# Shaping a nanobody against a DUF2795 protein

Our target is a DUF2795 domain-containing protein from Haloferacales: MSERVKLSRVESTFERLDYPVTRDDAAAEFADVTLLLANGEANLGELVSELGSDAFHGPDELFDELQNVLPVEAVGEPGQSDGDA

Our binder starts as this nanobody: QVQLQESGGGLVQAGGSLRLSCTTSGFTDSIKFMSWFRQAPGEEREFVGAIWLLIGITYYADSVKGRFTISRDNAKNTFYLQMNSLKTEDTAVYYCAANGAYGVSISNESQYDYWGQGTQVTVSS

Computed backbone of the complex, before any changes:
């Protein structure tokens, strides 16, 4: 039922919004979307609602804002610690 | 500015549990991450775990994953490390640390601006 999105695909997911978009409207669009991080998950809408900017002018701007709050350890594929090919 | 003070350290038998506390004074909205590090005598300080305060996601070093849990109590400005199934190799001085910047490596001690003085945890066999 809920949509699950890897961090590597989230910028393309942001393309479904009509820009410019307010933070609140962007957050509402992603309320049922789970962002998959290297060591955890977050509700994408909740995360967007906590960003600093009031509005975004494109998916690249929204993605840049999201990346600006992520720790390095959150970046990567879920379960990425396999060590081998 | 931000002051951190650890408490709750002590002597505990292997297999036991201990809860460390890190109390903040002057705790501000500018703090983004809080973490625990530990250092045994003659060793480098190593990352134990962290919490991303904005959304509550926690991160742990592989050596403690499944045994240690980080939590917070916003009403008391207190940050906790619950340590279960303790082993003698967990013996160390444990430090609380805080960072006000985004886009950092939370496991890298050089990324942290504020540090407590440390609390000793000793795990006996």
């Amino acid at each position: 039922m809920s949509e699950r999105v890897k961090l590597s695909r989230v910028e393309s997911t942001f393309e479904r919004l009509d820009y410019p978009v307010t933070r609140d409207d962007a957050a509402a669009e992603f309320a049922d979307v789970t962002l998959l991080l290297a060591n955890g998950e977050a509700n994408l809408g909740e995360l967007v609602s906590e960003l600093g900017s009031d509005a975004f002018h494109g998916p690249d701007e929204l993605f840049d804002e999201l990346q600006n709050v992520l720790p390095v350890e959150a970046v990567g594929e879920p379960g990425q610690s396999d060590g081998d090919a | 500015q931000v002051q951190l003070q650890e408490s709750g350290g002590g002597l505990v038998q292997a297999g036991g549990s201990l809860r460390l506390s890190c109390t903040t004074s002057g705790f501000t909205d500018s703090i983004k991450f809080m973490s625990w590090f530990r250092q045994a005598p003659g060793e480098e300080r190593e990352f134990v775990g962290a919490i991303w305060l904005l959304i509550g996601i926690t991160y742990y070093a592989d050596s403690v994953k499944g045994r240690f849990t980080i939590s917070r109590d916003n009403a008391k400005n207190t940050f906790y490390l619950q340590m279960n199934s303790l082993k003698t190799e967990d013996t160390a001085v444990y430090y609380c640390a805080a960072n006000g910047a985004y886009g950092v490596s939370i496991s890298n001690e050089s990324q942290y601006d504020y540090w407590g003085q440390g609390t000793q945890v000793t795990v006996s066999s």

Let's look at the site. The target offers a stretch of strand and loop from Leu37 to Asn43, a helical patch with Glu46, Leu47 and Glu50, and a run of helix and loop from Asn68 to Ala74. Nonpolar side chains sit here among acidic ones.

Every structure and outcome you will meet is computed rather than measured. Residues are numbered sequentially along each chain, not by an antibody scheme. Each trial edits the best design so far, the current lead. At first that is the starting nanobody, which the model cannot place reliably on the target.

## 1. W52V

We begin with W52V in CDR2, which scores below the starting design. The binder gives up a broad aromatic ring for a small branched side chain. Neither version has a trustworthy pose, so contacts cannot tell us why it falls behind.

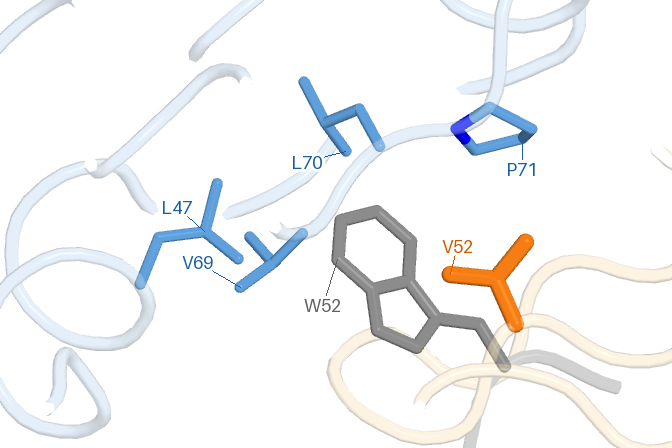
W52V, with the old side chain gray, the new one orange, and target Leu47, Val69, Leu70 and Pro71 blue. In every panel, a dashed line is a polar contact in that particular model; a bond that most other predictions lack is treated as absent in the text.

## 2. S105E+I106R

Over in CDR3, S105E+I106R is predicted to bind more weakly than the current lead. Opposite charges replace a small hydroxyl and a nonpolar side chain. The placement stays uncertain, and we cannot separate the two edits.

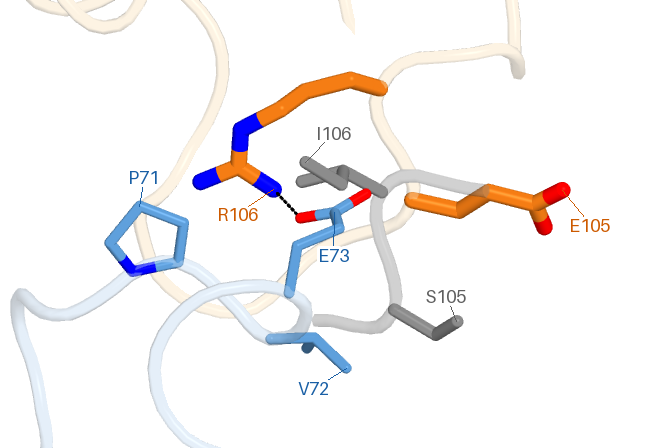
S105E+I106R, shown with target Pro71, Val72 and Glu73.

## 3. G103Y

G103Y underperforms in silico. Putting a bulky ring in place of glycine may restrict the shapes CDR3 can adopt, though without a dependable pose that is only an inference.

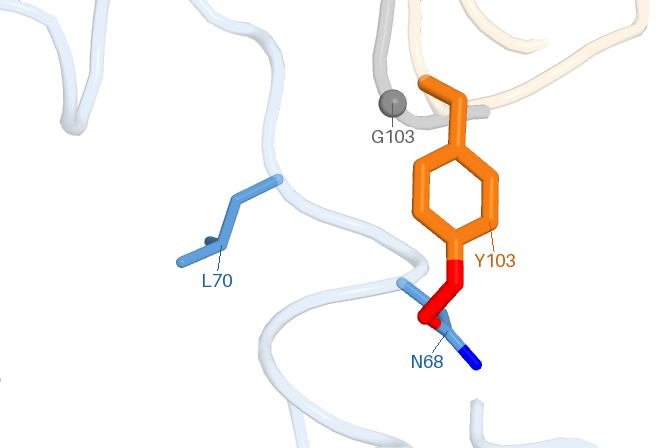
G103Y, shown with target Asn68 and Leu70.

## 4. Y102Q

Next door, Y102Q is expected to reduce affinity. Glutamine can still form hydrogen bonds but lacks tyrosine's flat ring. We have no reliable contacts to say whether that is the cause.

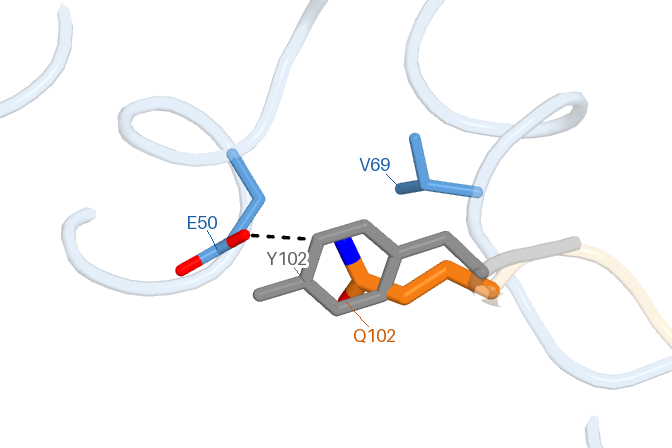
Y102Q near target Glu50 and Val69, with the old binder laid onto the new pose.

## 5. L54H+I106H

With L54H+I106H, the nanobody is less likely to bind, by the model. Nonpolar side chains in CDR2 and CDR3 become polar rings, and the complex remains too uncertain to interpret.

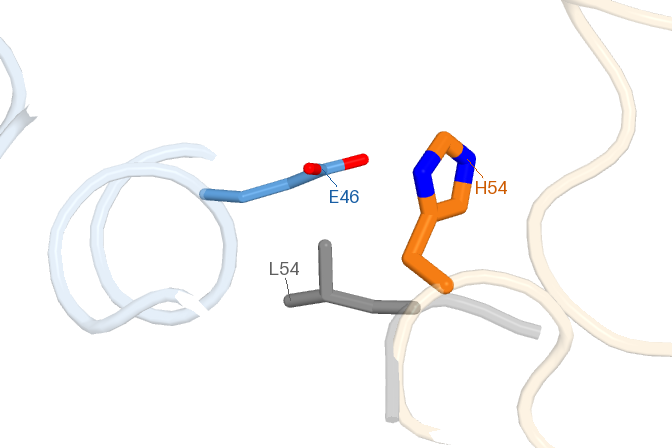
L54H near target Glu46, with the old binder superimposed on the new pose.

## 6. D29F+Y102A

D29F+Y102A scores below the current lead, which is still our starting sequence. CDR1 trades a charge for an aromatic ring while CDR3 loses a ring. Again, no settled pose emerges to explain the result.

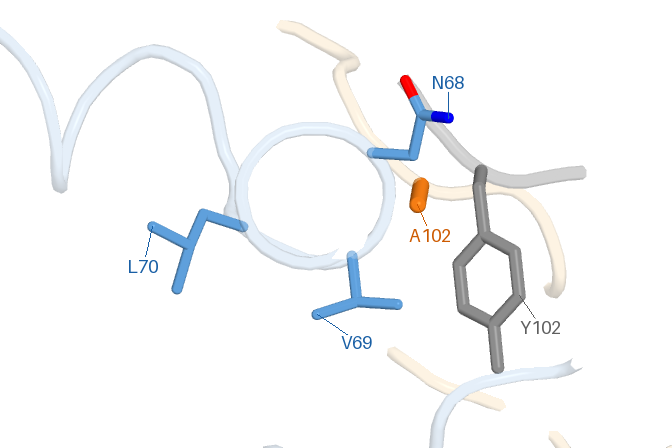
Y102A, shown with target Asn68, Val69 and Leu70.

## 7. I55V

I55V, in CDR2, is predicted to bind more tightly and becomes the current lead. We now get a credible pose, with binder Val55 resting against target Ala42 and Leu47. Valine is one carbon smaller than isoleucine, so it may fit this nonpolar spot more easily, though we have no earlier contacts to compare.

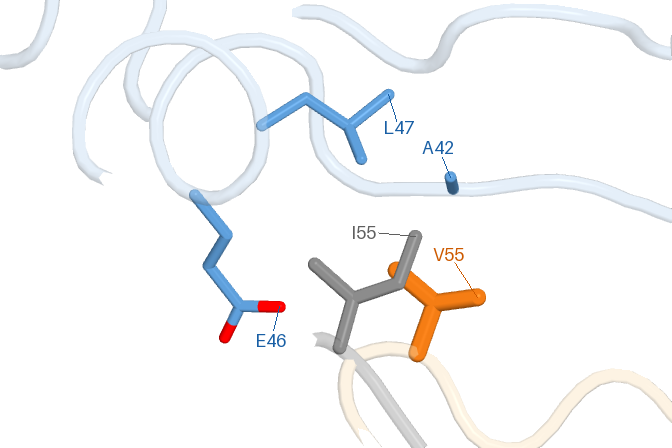
I55V, shown with target Ala42, Glu46 and Leu47.

## 8. F33S+S105T

F33S+S105T scores about level with the current lead and is not kept. In CDR1, binder Phe33 lies against target Pro71, whereas serine finds no lasting partner. In CDR3, Ser105 hydrogen-bonds to target Glu73, whereas threonine only grazes Val72 and Glu73. Binder Leu54 also gains contact with target Leu47. A flat result like this can hide opposing effects.

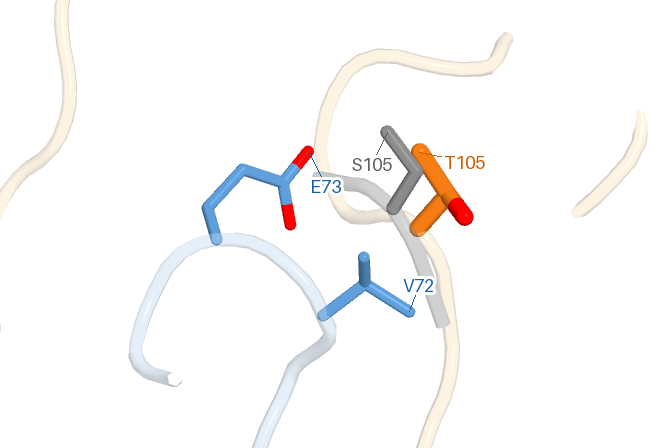
S105T, shown with target Val72 and Glu73.

## 9. S105T

On its own, S105T is expected to enhance affinity, and we carry it forward. The binder exchanges its hydrogen bond to target Glu73 for packing against Val72, plausibly through threonine's extra methyl group. Set beside the previous trial, this suggests that losing binder Phe33 cancels the benefit.

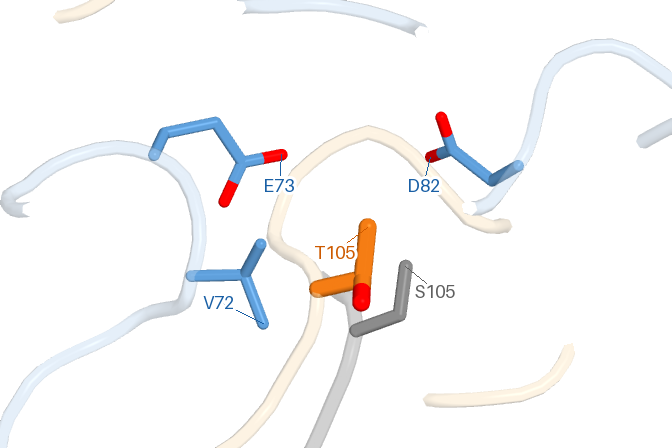
S105T, shown with target Val72, Glu73 and Asp82.

## 10. L54N+I57Y

Back in CDR2, L54N+I57Y is predicted to bind far more tightly and takes over as the current lead. Binder Leu54 leans on target Leu47 and Glu50; asparagine instead gives that glutamate a hydrogen bond. Binder Ile57 touches target Asn39 and Gly40; tyrosine spans Leu37, Gly40, Pro71 and Ala74 and hydrogen-bonds to the backbone of Ala38.

The neighbors adjust too. Binder Trp52 leaves target Leu37, gaining contact with Val69 and a hydrogen bond to Glu50. Binder Val55 shifts from target Ala42 to Glu50, and binder Gly103 loses a backbone bond to target Asn68. A ring bridging two stretches of the target is an attractive explanation, but this trial cannot divide the credit between the edits.

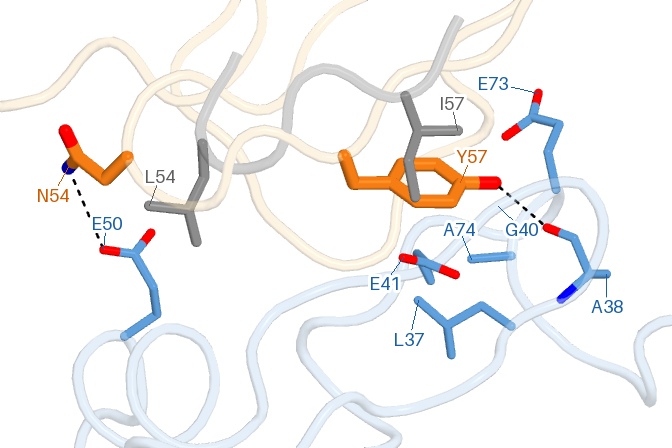
L54N+I57Y among target Leu37, Ala38, Gly40, Glu41, Glu50, Glu73 and Ala74.

## 11. N54R+Y57T

At the same positions, N54R+Y57T scores far below the current lead. Binder Arg54 touches target Glu50 without a hydrogen bond, despite their opposite charges. Binder Thr57 bonds to the backbone of target Glu41 but has none of tyrosine's broad packing.

Binder Trp52 also loses its bond to target Glu50, Val55 its packing there, and Gly103 its backbone bond to target Val69. The disturbance seems to spread across both loops.

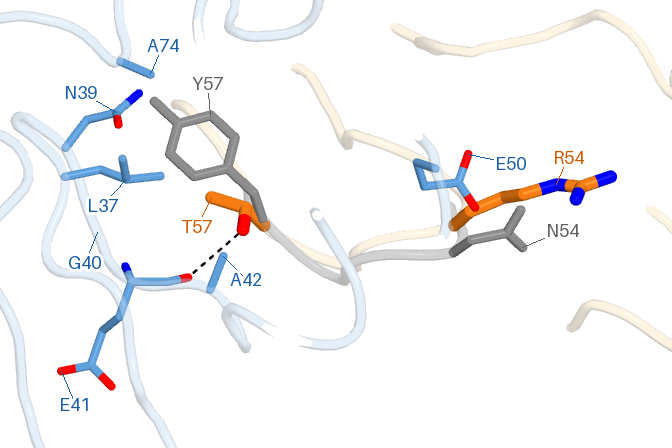
N54R+Y57T, with target residues including Leu37, Gly40, Glu41 and Glu50.

## 12. N54H+Y57Q

N54H+Y57Q leaves the nanobody much less likely to bind, by the model. Binder Asn54's bond to target Glu50 and binder Tyr57's bridge give way to a complex with no reliable arrangement. Both replacements can form hydrogen bonds, so that ability alone appears insufficient.

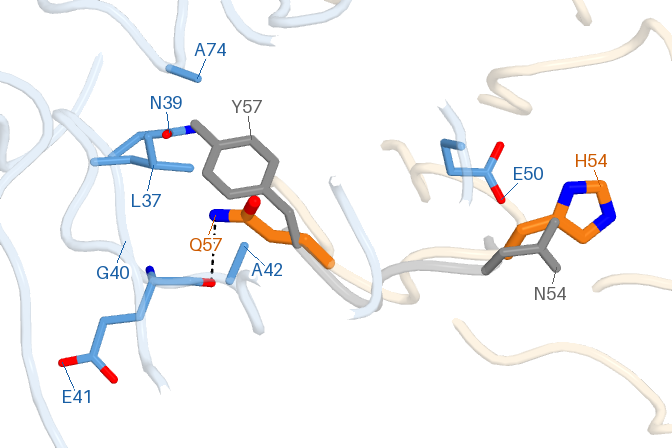
N54H+Y57Q, with target residues including Leu37, Asn39, Glu50 and Ala74.

## 13. W52H+T105M

W52H+T105M underperforms by a wide margin in silico. In the current lead, Trp52 covers target Leu47, Glu50, Val69, Leu70 and Pro71, while binder Thr105 meets target Val72. After the edits, the model cannot settle on a pose. Histidine may be too small and polar, or methionine too long.

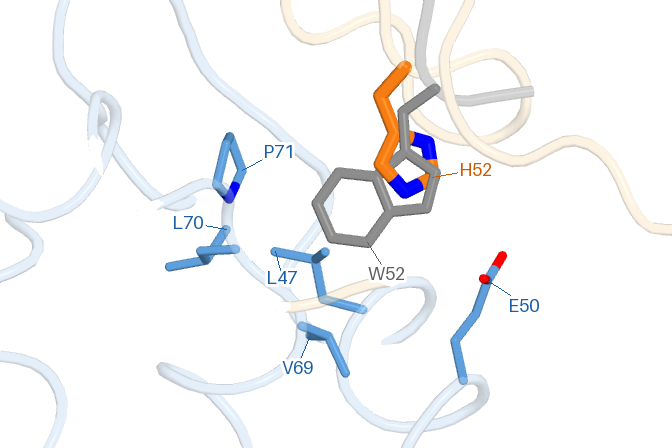
W52H, shown with target Leu47, Glu50, Val69, Leu70 and Pro71.

## 14. W52F+Y102D

W52F+Y102D is predicted to bind more weakly. Binder Phe52 still touches target Leu47, Glu50 and Pro71, but loses Val69, Leu70 and the hydrogen bond to Glu50. Binder Asp102 keeps target Val69 but drops tyrosine's packing and bond with Glu50, which its negative charge may repel.

Binder Val55 moves from target Glu50 to Ala42, and binder Gly103 regains its backbone bond to target Asn68, apparently without making up the loss.

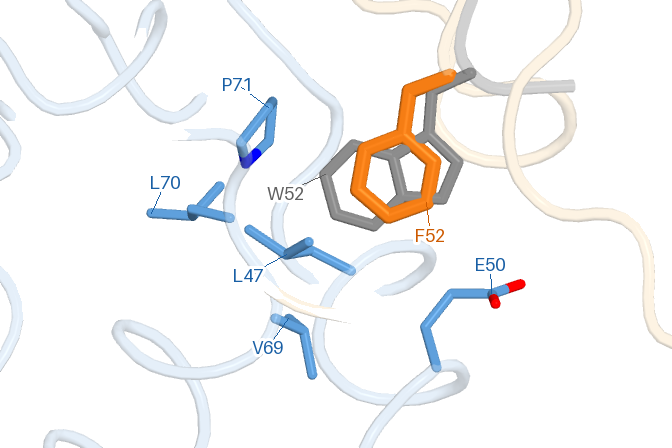
W52F, shown with target Leu47, Glu50, Val69, Leu70 and Pro71.

## 15. W52V

Now we revisit W52V, and in the current lead it is expected to reduce affinity sharply. Of tryptophan's partners on the target, valine retains only Pro71. Binder Val55 also loses target Glu50, and binder Gly103 its backbone bond to target Val69. This single edit isolates position 52: its large ring probably both covers the nonpolar patch and steadies nearby contacts.

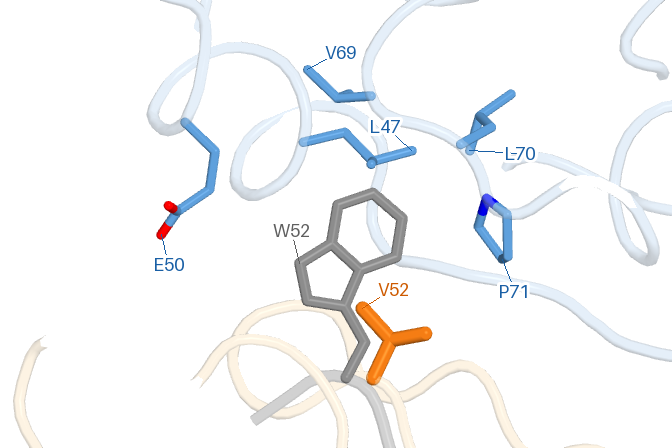
W52V, shown with target Leu47, Glu50, Val69, Leu70 and Pro71.

## 16. Y59P+T105S

Y59P+T105S outperforms the current lead in silico, and both edits are kept. In CDR2, Tyr59 lies against target Asn39 and Glu73, while proline only brushes Asn39. The restored binder Ser105 holds on to target Val72 and adds a hydrogen bond to Glu73.

Elsewhere, binder Val55 gains target Ala42 and a backbone bond with Asn43, and binder Tyr57 gains target Asn39. In exchange, binder Phe33 leaves target Pro71, binder Asn54 loses its bond to target Glu50, and binder Ile106 stops packing against target Glu73.

Recall that threonine scores above serine in trial 9. Proline may reseat CDR2, or the preference at 105 may depend on its surroundings; we cannot tell which.

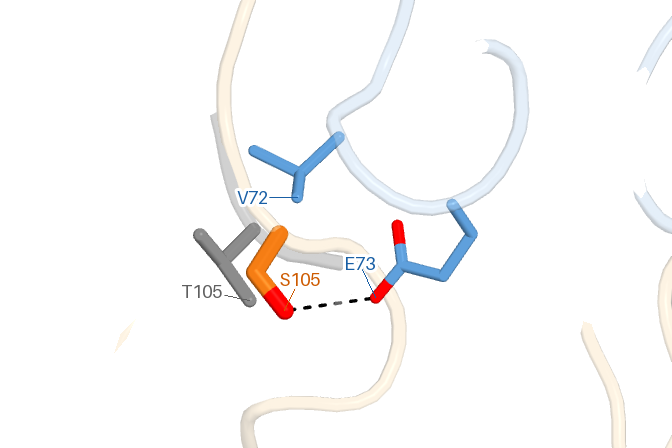
T105S, shown with target Val72 and Glu73.

## 17. V104L

V104L, in CDR3, scores below the current lead. Either residue makes the same backbone hydrogen bond with target Val72, so the direct contact explains little. Binder Phe33 and Ile106 regain packing with target Pro71 and Glu73, respectively, but binder Tyr57 loses its bond to the Glu73 backbone and binder Ser105 leaves Val72. Leucine may subtly shift the loop.

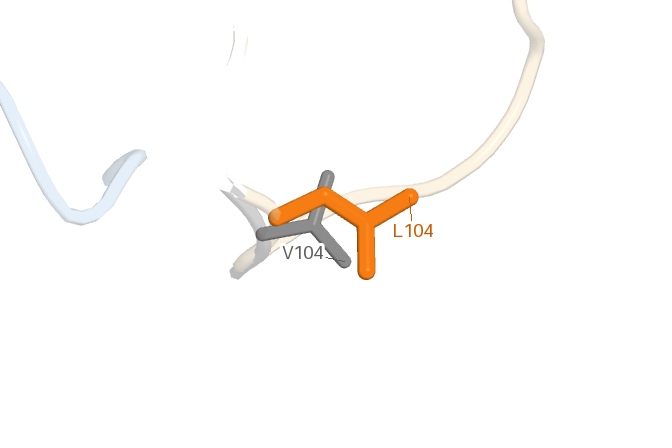
V104L, with no target residue close enough to be drawn.

## 18. I106N+S107N

By the model, I106N+S107N makes binding far less likely. Before the edits, binder Ile106 rests on target Pro71, both CDR3 residues bond through their backbones to target Glu73, and Ser107 adds a side-chain bond to it. Afterward, no dependable pose remains. The asparagines may disrupt this cradle around the glutamate, though either could be responsible.

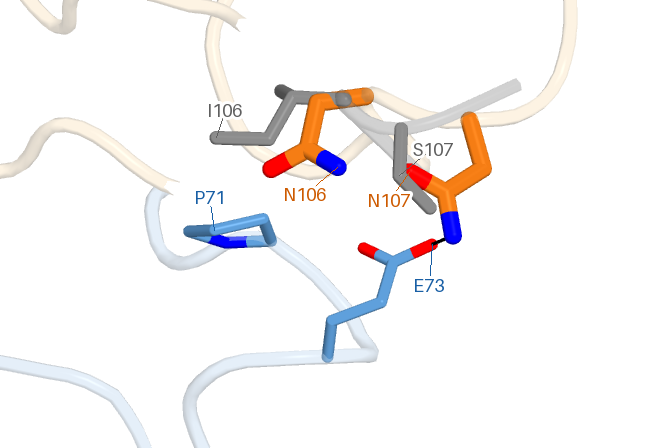
I106N+S107N, shown with target Pro71 and Glu73.

## 19. Y57M

Y57M is predicted to bind much more weakly. Methionine retains target Leu37, Gly40 and Glu41 but loses Asn39, Pro71 and Ala74, along with tyrosine's hydrogen bonds to the backbones of Ala38, Glu73 and Ala74.

Binder Trp52 loses its bond to target Glu50, and binder Val55 lets go of target Ala42 and Asn43, although binder Phe33 and Asn54 recover target Pro71 and Glu50, respectively. A flexible nonpolar chain seems a poor substitute for a rigid ring tipped with a hydroxyl.

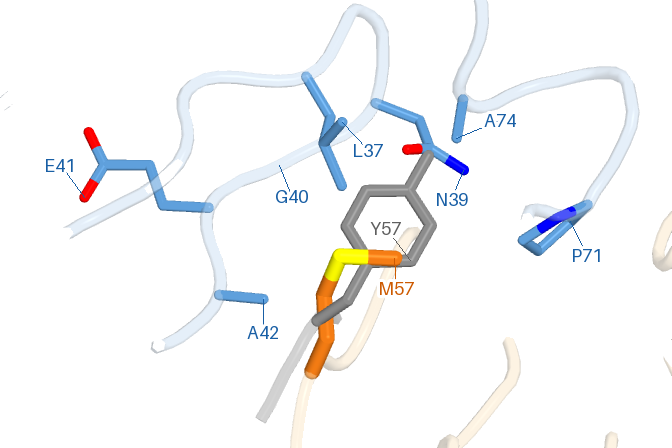
Y57M among target Leu37, Asn39, Gly40, Glu41, Ala42, Pro71 and Ala74.

## The resulting design

The best design comes from trial 16 and carries L54N+I55V+I57Y+Y59P, with position 105 back at serine. It scores far above the start and has a confidently predicted interface.

Here is its sequence: QVQLQESGGGLVQAGGSLRLSCTTSGFTDSIKFMSWFRQAPGEEREFVGAIWLNVGYTPYADSVKGRFTISRDNAKNTFYLQMNSLKTEDTAVYYCAANGAYGVSISNESQYDYWGQGTQVTVSS

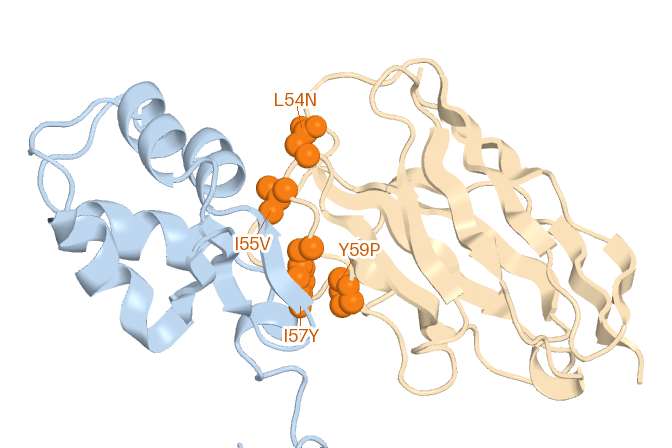
The whole final complex, with the target pale blue, the binder pale orange, and side chains that differ from the start as orange spheres.

## What this target wants

So what should you take away? The predictions favor two large aromatics in CDR2 that can also donate hydrogen bonds. Binder Trp52 covers target Leu47 and Val69 through Pro71 while bonding to Glu50. Binder Tyr57 bridges the target's Leu37 and Ala74 regions. Single edits support both.

Between them, the model prefers valine to isoleucine at 55, where the binder's backbone pairs with target Asn43. Binder Asn54 and Pro59 belong to the favored design, but neither is tested alone.

In CDR3, the modelled interface uses Tyr102 against target Glu50 and Val69, and backbone bonds from binder Gly103 and Val104 to target Val69 and Val72. Binder Ser105, Ile106 and Ser107 surround target Glu73 with hydrogen bonds. Position 105 appears to suit a small hydroxyl side chain, either serine or threonine.

The predictions argue against shrinking the aromatics, enlarging 103 or 104, or replacing 106 and 107 together with asparagine. Every trial that adds a charged residue also scores lower, though always alongside another edit. Even at this acidic site, they favor close packing and neutral hydrogen-bond donors.